# Reading substitutions in a nanobody against a cyanobacterial TIGR03792 family protein

The target is a protein of the TIGR03792 family from Cyanobacteriota.

Target sequence: MTVVWASTPVNAEATRNPQPSMVIEWLKFRVEPAQRDRYLAVDDEIWTSALESYPGFLDKTTWLDPNHDDEVIFVIAWATREQWKAIPEADLEQINQRFDAALGFDYEMLESREFNVPAK

Starting nanobody (VHH), numbered sequentially along its chain: EVQLVESGGGVVQPGGSLRLSCAASGFTFSDYEMSWVRQAPGKGPEWVSSYTGNGDYIWYADSVKGRFTISRDNSKNTLYLQMNSLRPEDTALYYCAKDDWLTYQRPDYSSQGTLVTVSS

Folding the sequences together gives this model.
């Protein structure tokens, strides 16, 4: 036990934790109930299909809360956070523009979360 | 109202160092992951580094690993970026962001950022 650990810069303390490899991107959207099936179909065709081509993409799952028929949750698993964050912004913006153009109606992102998945 | 004010930018020669600061207000700083993002002239935003609110994890883009060190002081609501061994490629406008950009949505940068110019 080092005597100086209480006076150590926060950054040095943080770097001692094991870097998790896998990370979950959790996204919640509001979508009109009547449009939700179409939203999911266009999302799969454009967003999911595009993301599958990037290094580090592992899986994307959709969750629907039975108490909120106007909500959609996407759960995206990335092999590393660095691979997730390295996707060029221009690529993401292009995918987003294609998605919005194909969708044709409004939706809203309500919340986002990021979760670390401990190594087994 | 969320406010982020960056400072510490300037002009330095290759191999030099700078320390950037980001003063945060309008939210509970310790609850949020904070990130540095940069935008070089004529290019899109590039994620640089992130640091979790609870202090557990730090991430760096491959292009800056070993040269840049992110830190935070939750008692002062301040995020830092120590930039060493600077290269001309590090020339950019640097922003801090509350919540990193997401696959489906990029943060709105409401701050002015701080300019770093690395040139001989």
């Amino acid at each position: 036990m080092t005597v100086v650990w209480a006076s150590t810069p926060v950054n040095a303390e943080a770097t001692r934790n094991p870097q998790p490899s896998m990370v979950i991107e959790w996204l919640k959207f509001r979508v009109e109930p009547a449009q939700r099936d179409r939203y999911l179909a266009v999302d799969d065709e454009i967003w999911t299909s595009a993301l599958e081509s990037y290094p580090g993409f592992l899986d994307k799952t959709t969750w629907l809360d039975p108490n909120h028929d106007d909500e959609v949750i996407f759960v995206i698993a990335w092999a590393t956070r660095e691979q997730w964050k390295a996707i060029p912004e221009a690529d993401l913006e292009q995918i987003n523009q294609r998605f919005d153009a194909a969708l044709g109606f409004d939706y809203e992102m309500l919340e986002s979360r990021e979760f670390n998945v401990p190594a087994k | 109202e969320v406010q982020l004010v960056e400072s510490g930018g300037g002009v330095v020669q290759p191999g030099g160092s700078l320390r950037l600061s980001c003063a945060a207000s309008g939210f509970t700083f310790s609850d949020y992951e904070m990130s540095w993002v940069r935008q070089a002239p004529g290019k899109g935003p590039e994620w640089v580094s992130s640091y979790t609110g609870n202090g557990d994890y730090i991430w760096y883009a491959d292009s800056v690993k070993g040269r840049f060190t992110i830190s935070r002081d939750n008692s002062k609501n301040t995020l830092y970026l120590q930039m060493n061994s600077l290269r001309p490629e590090d020339t950019a406008l640097y922003y801090c962001a509350k919540d990193d950009w997401l696959t489906y949505q990029r943060p709105d940068y409401s701050s002015q950022g701080t300019l770093v110019t690395v040139s001989s």

All structures and binding outcomes here come from computed models of the complex, not from measurements.

## 1. Candidate E33L+D56G

The predicted effect of E33L+D56G on binding is positive. In the starting design, our first template, binder Glu33 forms a salt bridge with target Arg81 but also lies near the target's negatively charged Glu114. Leu33 only grazes both. Binder Asp56 has no steady contact, while Gly56 brushes target Arg16. Relief of charge repulsion may outweigh the lost bridge, although neither substitution is tested alone. This candidate becomes the template.

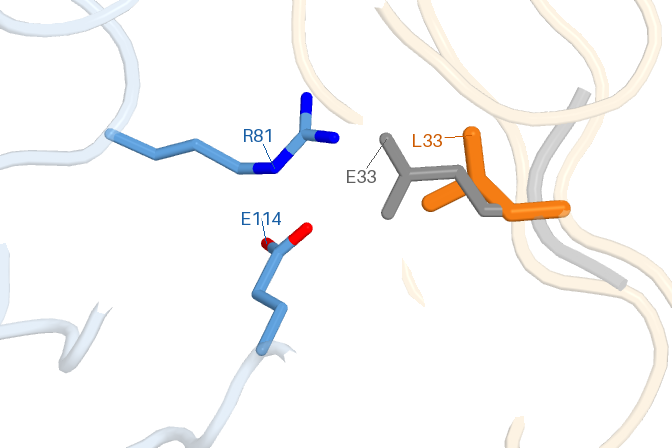
E33L is shown beside target Arg81 and Glu114, with the old side chain gray, the new one orange and target residues blue. Each close-up shows one of several predicted models, with close polar atoms joined by dashes; some don't hold up in repeat predictions, and the text doesn't count them.

## 2. Candidate D100W+R106T

Here D100W+R106T sharply lowers predicted binding. In the template, binder Asp100 forms salt bridges with target Arg81 and Lys85, while binder Arg106 rests against target Glu89 and pairs with Glu93. The candidate cannot be placed reliably on the target. Removing two charges that complement these helical residues is a plausible cause, and the template is kept.

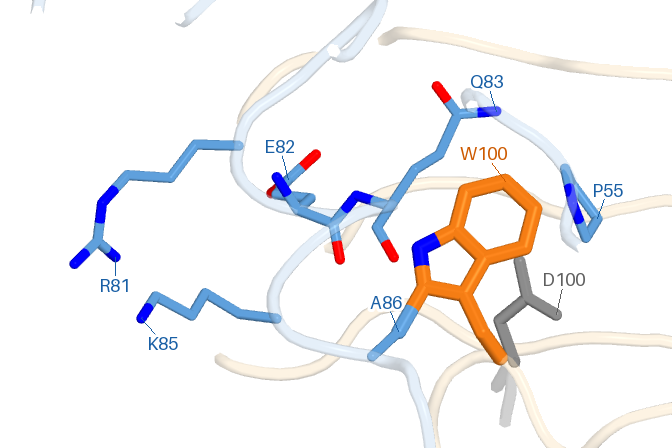
D100W is shown among target residues including Arg81, Glu82 and Lys85.

## 3. Candidate W59L+T103S

With W59L+T103S in place, modelled binding falls steeply. Binder Trp59 lies against target Arg81 in the template. Binder Thr103 hydrogen-bonds to target Glu25 and Trp84 and nestles against target Trp47 and Leu51. Serine keeps the hydroxyl but lacks threonine's methyl group, and leucine offers less surface than tryptophan. Both could loosen the packing, but there is no dependable model of the new contacts. Neither substitution is retained.

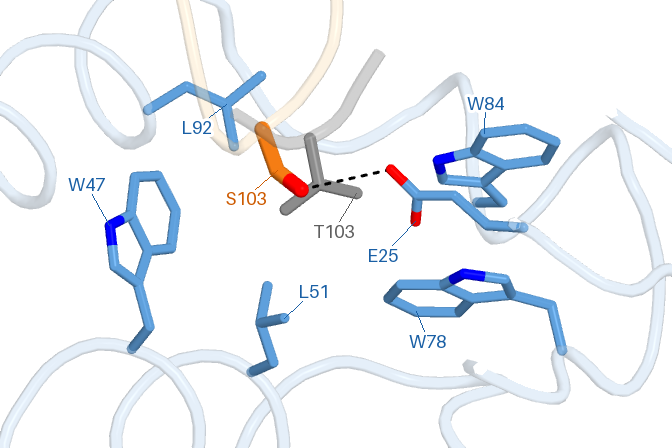
T103S is shown with target Glu25, Trp47, Leu51, Trp78, Trp84 and Leu92.

## 4. Candidate D100M+T103S

The candidate carrying D100M+T103S is predicted to be a much looser binder than the template. No trustworthy bound arrangement emerges. Methionine cannot reproduce binder Asp100's salt bridges to target Arg81 and Lys85, and Ser103 would offer less to target Trp47 and Leu51. T103S has now appeared in two poor candidates, but never alone, so its own cost is unknown. The template stands.

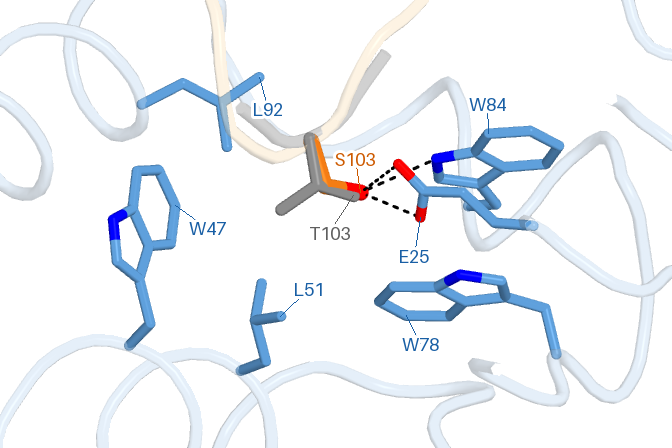
T103S is seen near target residues including Glu25, Trp47, Leu51 and Trp84.

## 5. Candidate W59L

On its own, W59L has a strongly negative effect on computed binding. Binder Trp59 packs against target Arg81, whereas the Leu59 candidate has no convincing placement. A broad aromatic ring suits arginine's flat, charged end, and this template may depend on that pairing. The result also shows that W59L could account for the drop in candidate 3 without T103S. Trp59 stays.

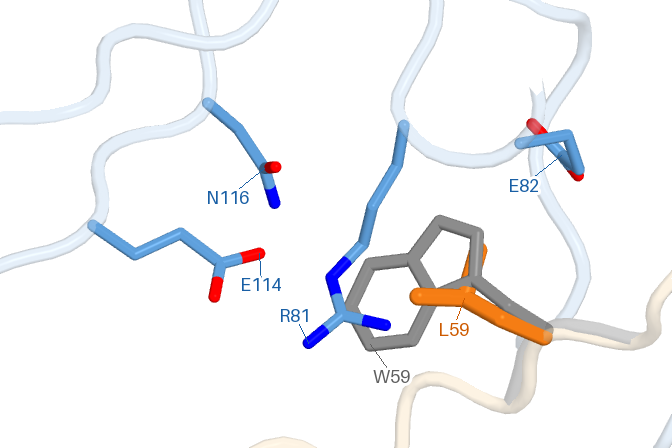
W59L is overlaid on the template's pose near target Arg81, Glu82, Glu114 and Asn116.

## 6. Candidate I58L+L102H

Here I58L+L102H raises predicted binding. Binder Ile58 hardly reaches Asn17 in a target loop, while Leu58 packs against it. Binder Leu102 lies on the target's strand residues Met109 and Ser112; His102 keeps Ser112 and trades Met109 for Leu27. Binder Trp59 also gains contact with target Glu82. Leucine's different branching may fit the loop better, but the gain belongs to the pair, and both substitutions enter the template.

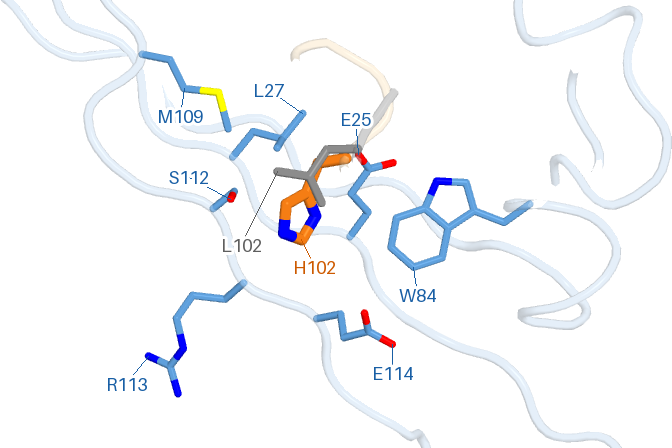
L102H is shown with target residues including Leu27, Met109 and Ser112.

## 7. Candidate S50R

With S50R in place, expected binding plunges. The binder's small Ser50 hydrogen-bonds to target Arg81. Arginine would put a long, positive side chain beside that positive residue, so crowding and repulsion probably explain why no reliable complex is obtained. The template keeps Ser50.

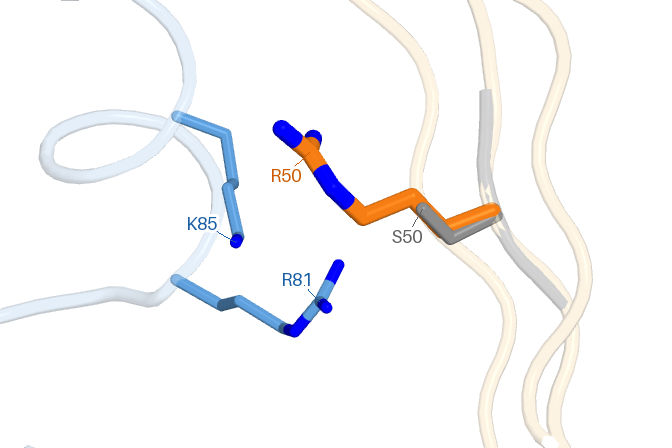
S50R is superimposed on the template's pose beside target Arg81 and Lys85.

## 8. Candidate D100W+R106H

Evaluating D100W+R106H gives a binder predicted to hold the target far more loosely than the template does. In this template, binder Asp100 only skims target Ser112, and its replacement, Trp100, makes a backbone hydrogen bond to target Lys85. Binder Arg106 lies along target Glu89 and Leu92, whereas His106 touches and hydrogen-bonds to Glu93. Binder Tyr109 also loses its hydrogen bond and packing with target Glu89. The new bonds apparently fail to repay the losses around Glu89, and the candidate is set aside.

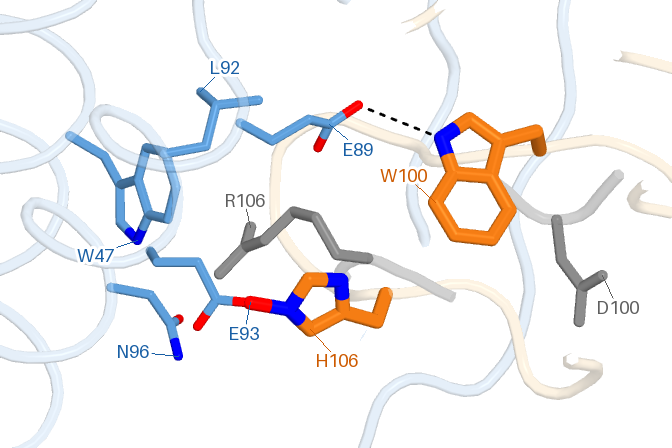
R106H and D100W are shown with target residues including Glu89, Leu92 and Glu93.

## 9. Candidate L58P+R106E

The modelled effect of L58P+R106E on binding is severely negative. The template has Leu58 against target Asn17 and Arg106 against target Glu89 and Leu92; the candidate's position is too uncertain to assign contacts. Proline restricts the backbone and removes its amide hydrogen, while glutamate brings negative charge toward an acidic stretch of target helix. Either could be responsible, and the template is unchanged.

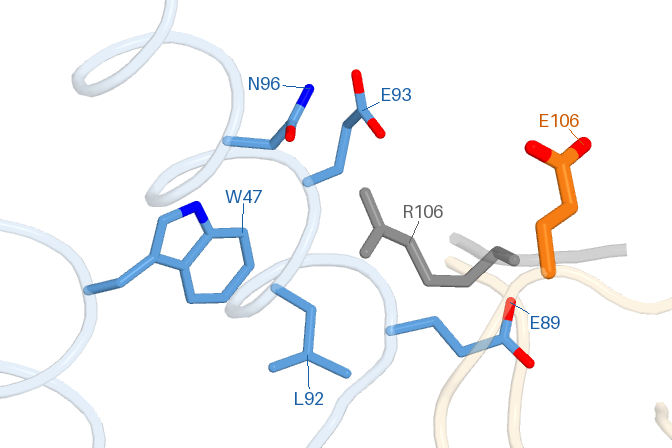
R106E is laid onto the template's pose near target Glu89, Leu92 and Glu93.

## 10. Candidate W59L+H102S

Here W59L+H102S keeps predicted binding roughly steady. Binder Leu59 packs against target Arg81 and Glu82, as Trp59 does. Binder Ser102 gives up histidine's packing on target Leu27 and Ser112, leaving light touches with those residues, Glu25 and Met109. Binder Arg106 gains a hydrogen bond to the backbone of target Leu92. The contrast with candidate 5 suggests that the surrounding sequence can cushion or offset W59L. With no clear gain, the template remains.

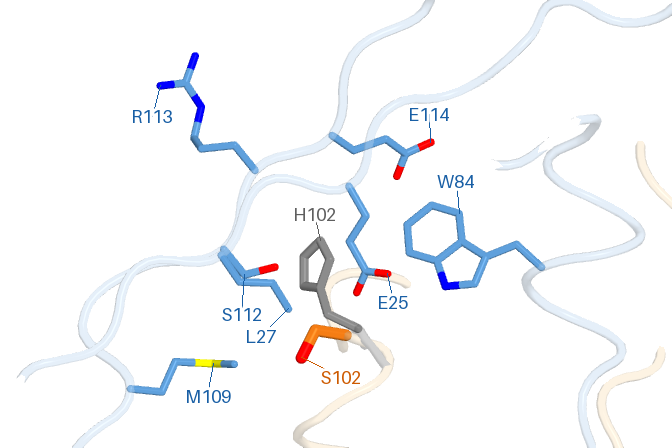
H102S is shown near target Glu25, Leu27, Met109 and Ser112.

## 11. Candidate H102S

With only H102S in place, computed binding rises. Again, binder His102's packing against target Leu27 and Ser112 gives way to glancing contacts from serine. The contacts alone do not explain the gain, though a small polar residue may let the binder's loop settle more easily. Comparison with candidate 10 implies that W59L carries a cost there too. H102S joins the template, with Trp59 retained.

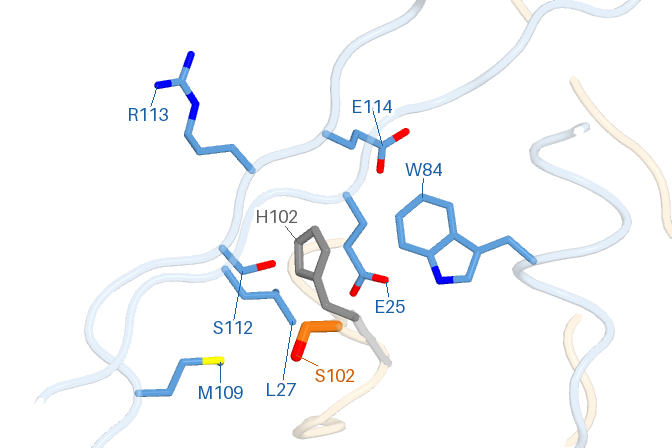
H102S is viewed among target residues including Leu27, Trp84, Met109 and Ser112.

## 12. Candidate Y51I+D99E

The binder that results from Y51I+D99E is expected to be much looser than the template. Binder position 51 has no consistent target contact as either residue. Binder Asp99, however, now forms salt bridges with target Arg81 and Lys85, despite lying near target Glu114. Glu99 holds no steady contact, although binder Thr69 picks up target Glu13. The lost bridges are the likeliest cause, but Y51I could act indirectly. Neither is carried forward.

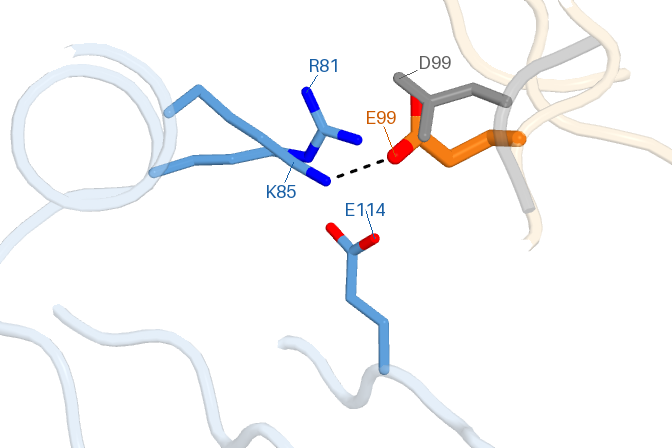
D99E is shown with target Arg81, Lys85 and Glu114.

## 13. Candidate Y57D+Q105R

The predicted effect of Y57D+Q105R on binding is about neutral. Binder Tyr57 leans on target Asn17, while Asp57 instead hydrogen-bonds to target Asn116. At binder position 105, glutamine and arginine both pack against target Met109, presumably through their methylene groups. The nanobody shifts on the target and seems to exchange one set of contacts for a comparable one. The template stays as it is.

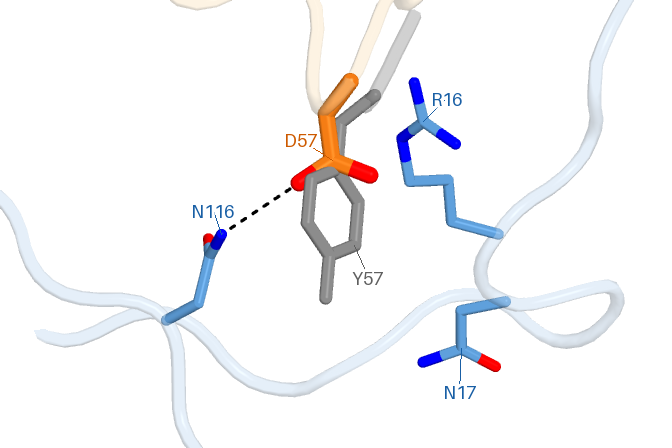
Y57D is shown beside target Arg16, Asn17 and Asn116.

## 14. Candidate Y104M

Here Y104M lowers modelled binding. Binder Tyr104 sits among target Leu27, Phe29, Trp47 and Phe74 and hydrogen-bonds to target Asp43 and Lys60. Met104 keeps the hydrophobic contacts but loses the hydrogen bonds. Meanwhile, target Glu89 gains a salt bridge with binder Arg106 and loses packing with binder Tyr109. The pocket appears to favor a ring with a polar tip over hydrophobic filling alone, and Tyr104 is kept.

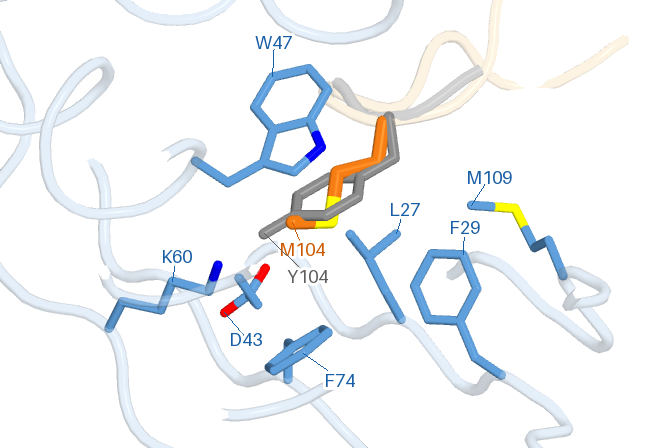
Y104M is shown among target Leu27, Phe29, Asp43, Trp47, Lys60 and Phe74.

## 15. Candidate D99S

With D99S in place, predicted binding falls. Binder Ser99 has no lasting target contact, so the salt bridges to target Arg81 and Lys85 disappear. The nanobody moves: its Leu33 leaves target Arg81, its Tyr109 stops packing on target Glu89, and its Lys65 pairs with target Glu82. Asp99's bridges seem to be worth more than relief from any repulsion by target Glu114. The template retains Asp99.

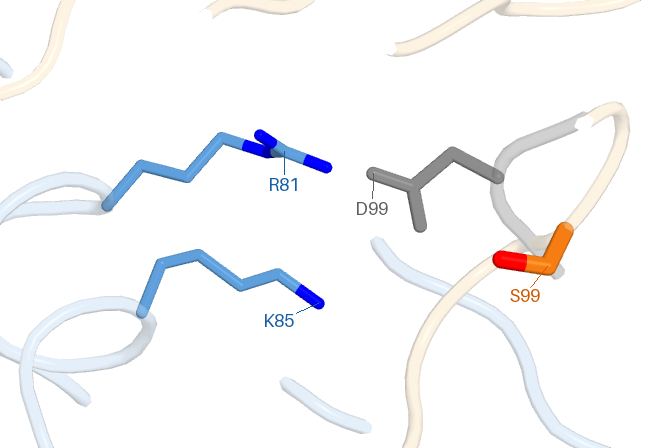
D99S is shown next to target Arg81 and Lys85.

## 16. Candidate W59Q+Y104V

Next comes W59Q+Y104V, computed to be a far looser binder than the template. Its placement on the target is unresolved. Glutamine lacks the aromatic face that binder Trp59 presents to target Arg81 and Glu82. Valine is probably too short to fill binder Tyr104's pocket and has no hydroxyl for target Asp43 and Lys60. The two effects cannot be separated, and the template holds.

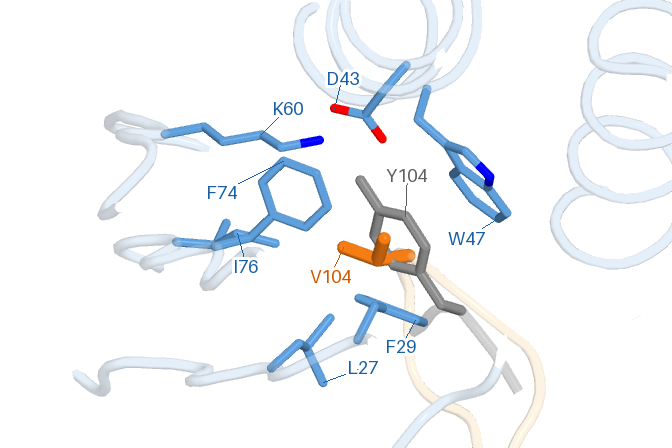
Y104V is shown with target residues including Phe29, Asp43, Trp47 and Lys60.

## 17. Candidate S102M+Y104G

The expected effect of S102M+Y104G on binding is heavily negative. Without a credible model of this complex, we reason from the template. Glycine removes binder Tyr104's whole side chain from the hydrophobic pocket and makes the loop more flexible. Methionine adds bulk where binder Ser102 just brushes the target's strands. Candidate 14 makes the missing tyrosine the stronger suspect, though Met102 may contribute. Both substitutions are dropped.

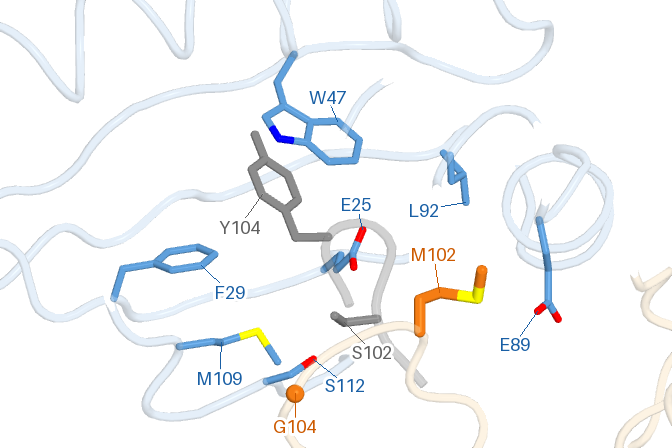
Y104G and S102M are overlaid on the template's pose with target residues including Phe29, Trp47, Met109 and Ser112.

## 18. Candidate D99E+D108E

Here D99E+D108E greatly lowers predicted binding. Binder Glu99 keeps the salt bridge to target Lys85 but loses the one to Arg81, while binder position 108 has no stable contact before or after. The nanobody shifts, bringing its Leu58 onto target Thr15, but its Trp59 loses target Glu82 and its Tyr109 loses target Glu89. Together with candidate 12, this suggests that glutamate's extra length fits poorly at position 99, although D99E is never tested alone. The template is kept.

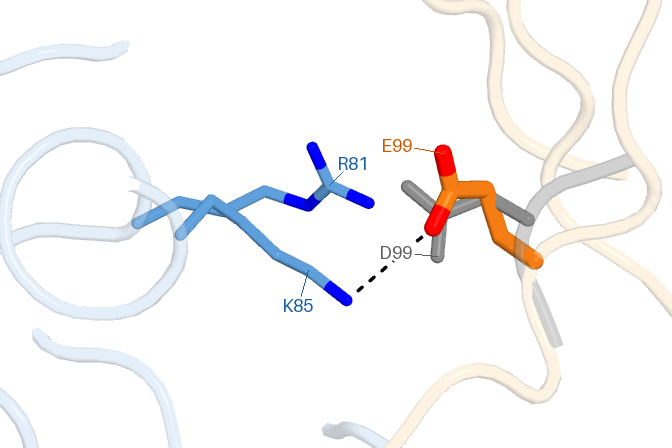
D99E is shown beside target Arg81 and Lys85.

## What the predictions favor for this target

The best design is candidate 11, which carries E33L+D56G+I58L+L102S relative to the start. Its interface is modelled with confidence, and it is predicted to bind far better than the starting nanobody.

Final sequence: EVQLVESGGGVVQPGGSLRLSCAASGFTFSDYLMSWVRQAPGKGPEWVSSYTGNGGYLWYADSVKGRFTISRDNSKNTLYLQMNSLRPEDTALYYCAKDDWSTYQRPDYSSQGTLVTVSS

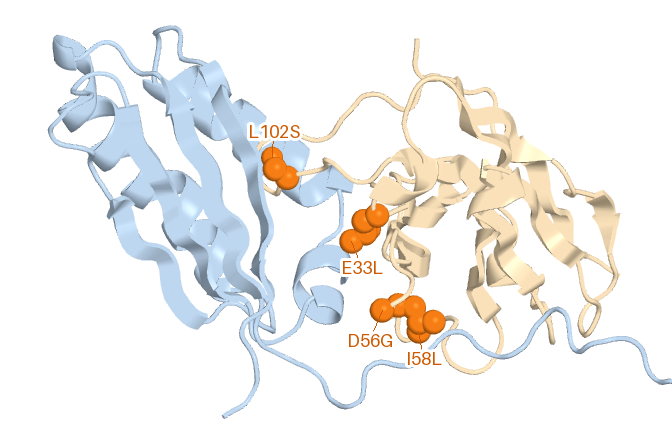
The whole final complex is shown with the target pale blue, the binder pale orange and the side chains that differ from the start as orange spheres.

The predictions favor tyrosine at binder position 104, filling the target's hydrophobic pocket while hydrogen-bonding to its Asp43 and Lys60. Beside it, binder Thr103 bonds to target Glu25 and Trp84. Binder Trp101, Arg106 and Tyr109 gather around target Glu89, with Arg106 also pairing with target Glu93, though none of these neighbors is tested singly.

Around target Arg81 and Lys85, the models prefer a short acid at binder position 99, a small hydrogen-bonding residue at 50 and tryptophan at 59. Serine does better than histidine at 102 despite making less contact. Leucines at 33 and 58 and glycine at 56 are supported only as members of favorable pairs.

The changes to avoid, according to these predictions, are placing a bulky positive residue at binder position 50, removing the charge of Asp99 or probably lengthening it, and giving up the aromatic side chains at 59 and 104. Replacing Arg106 also looks risky, since every pair that does so is predicted to bind far more weakly.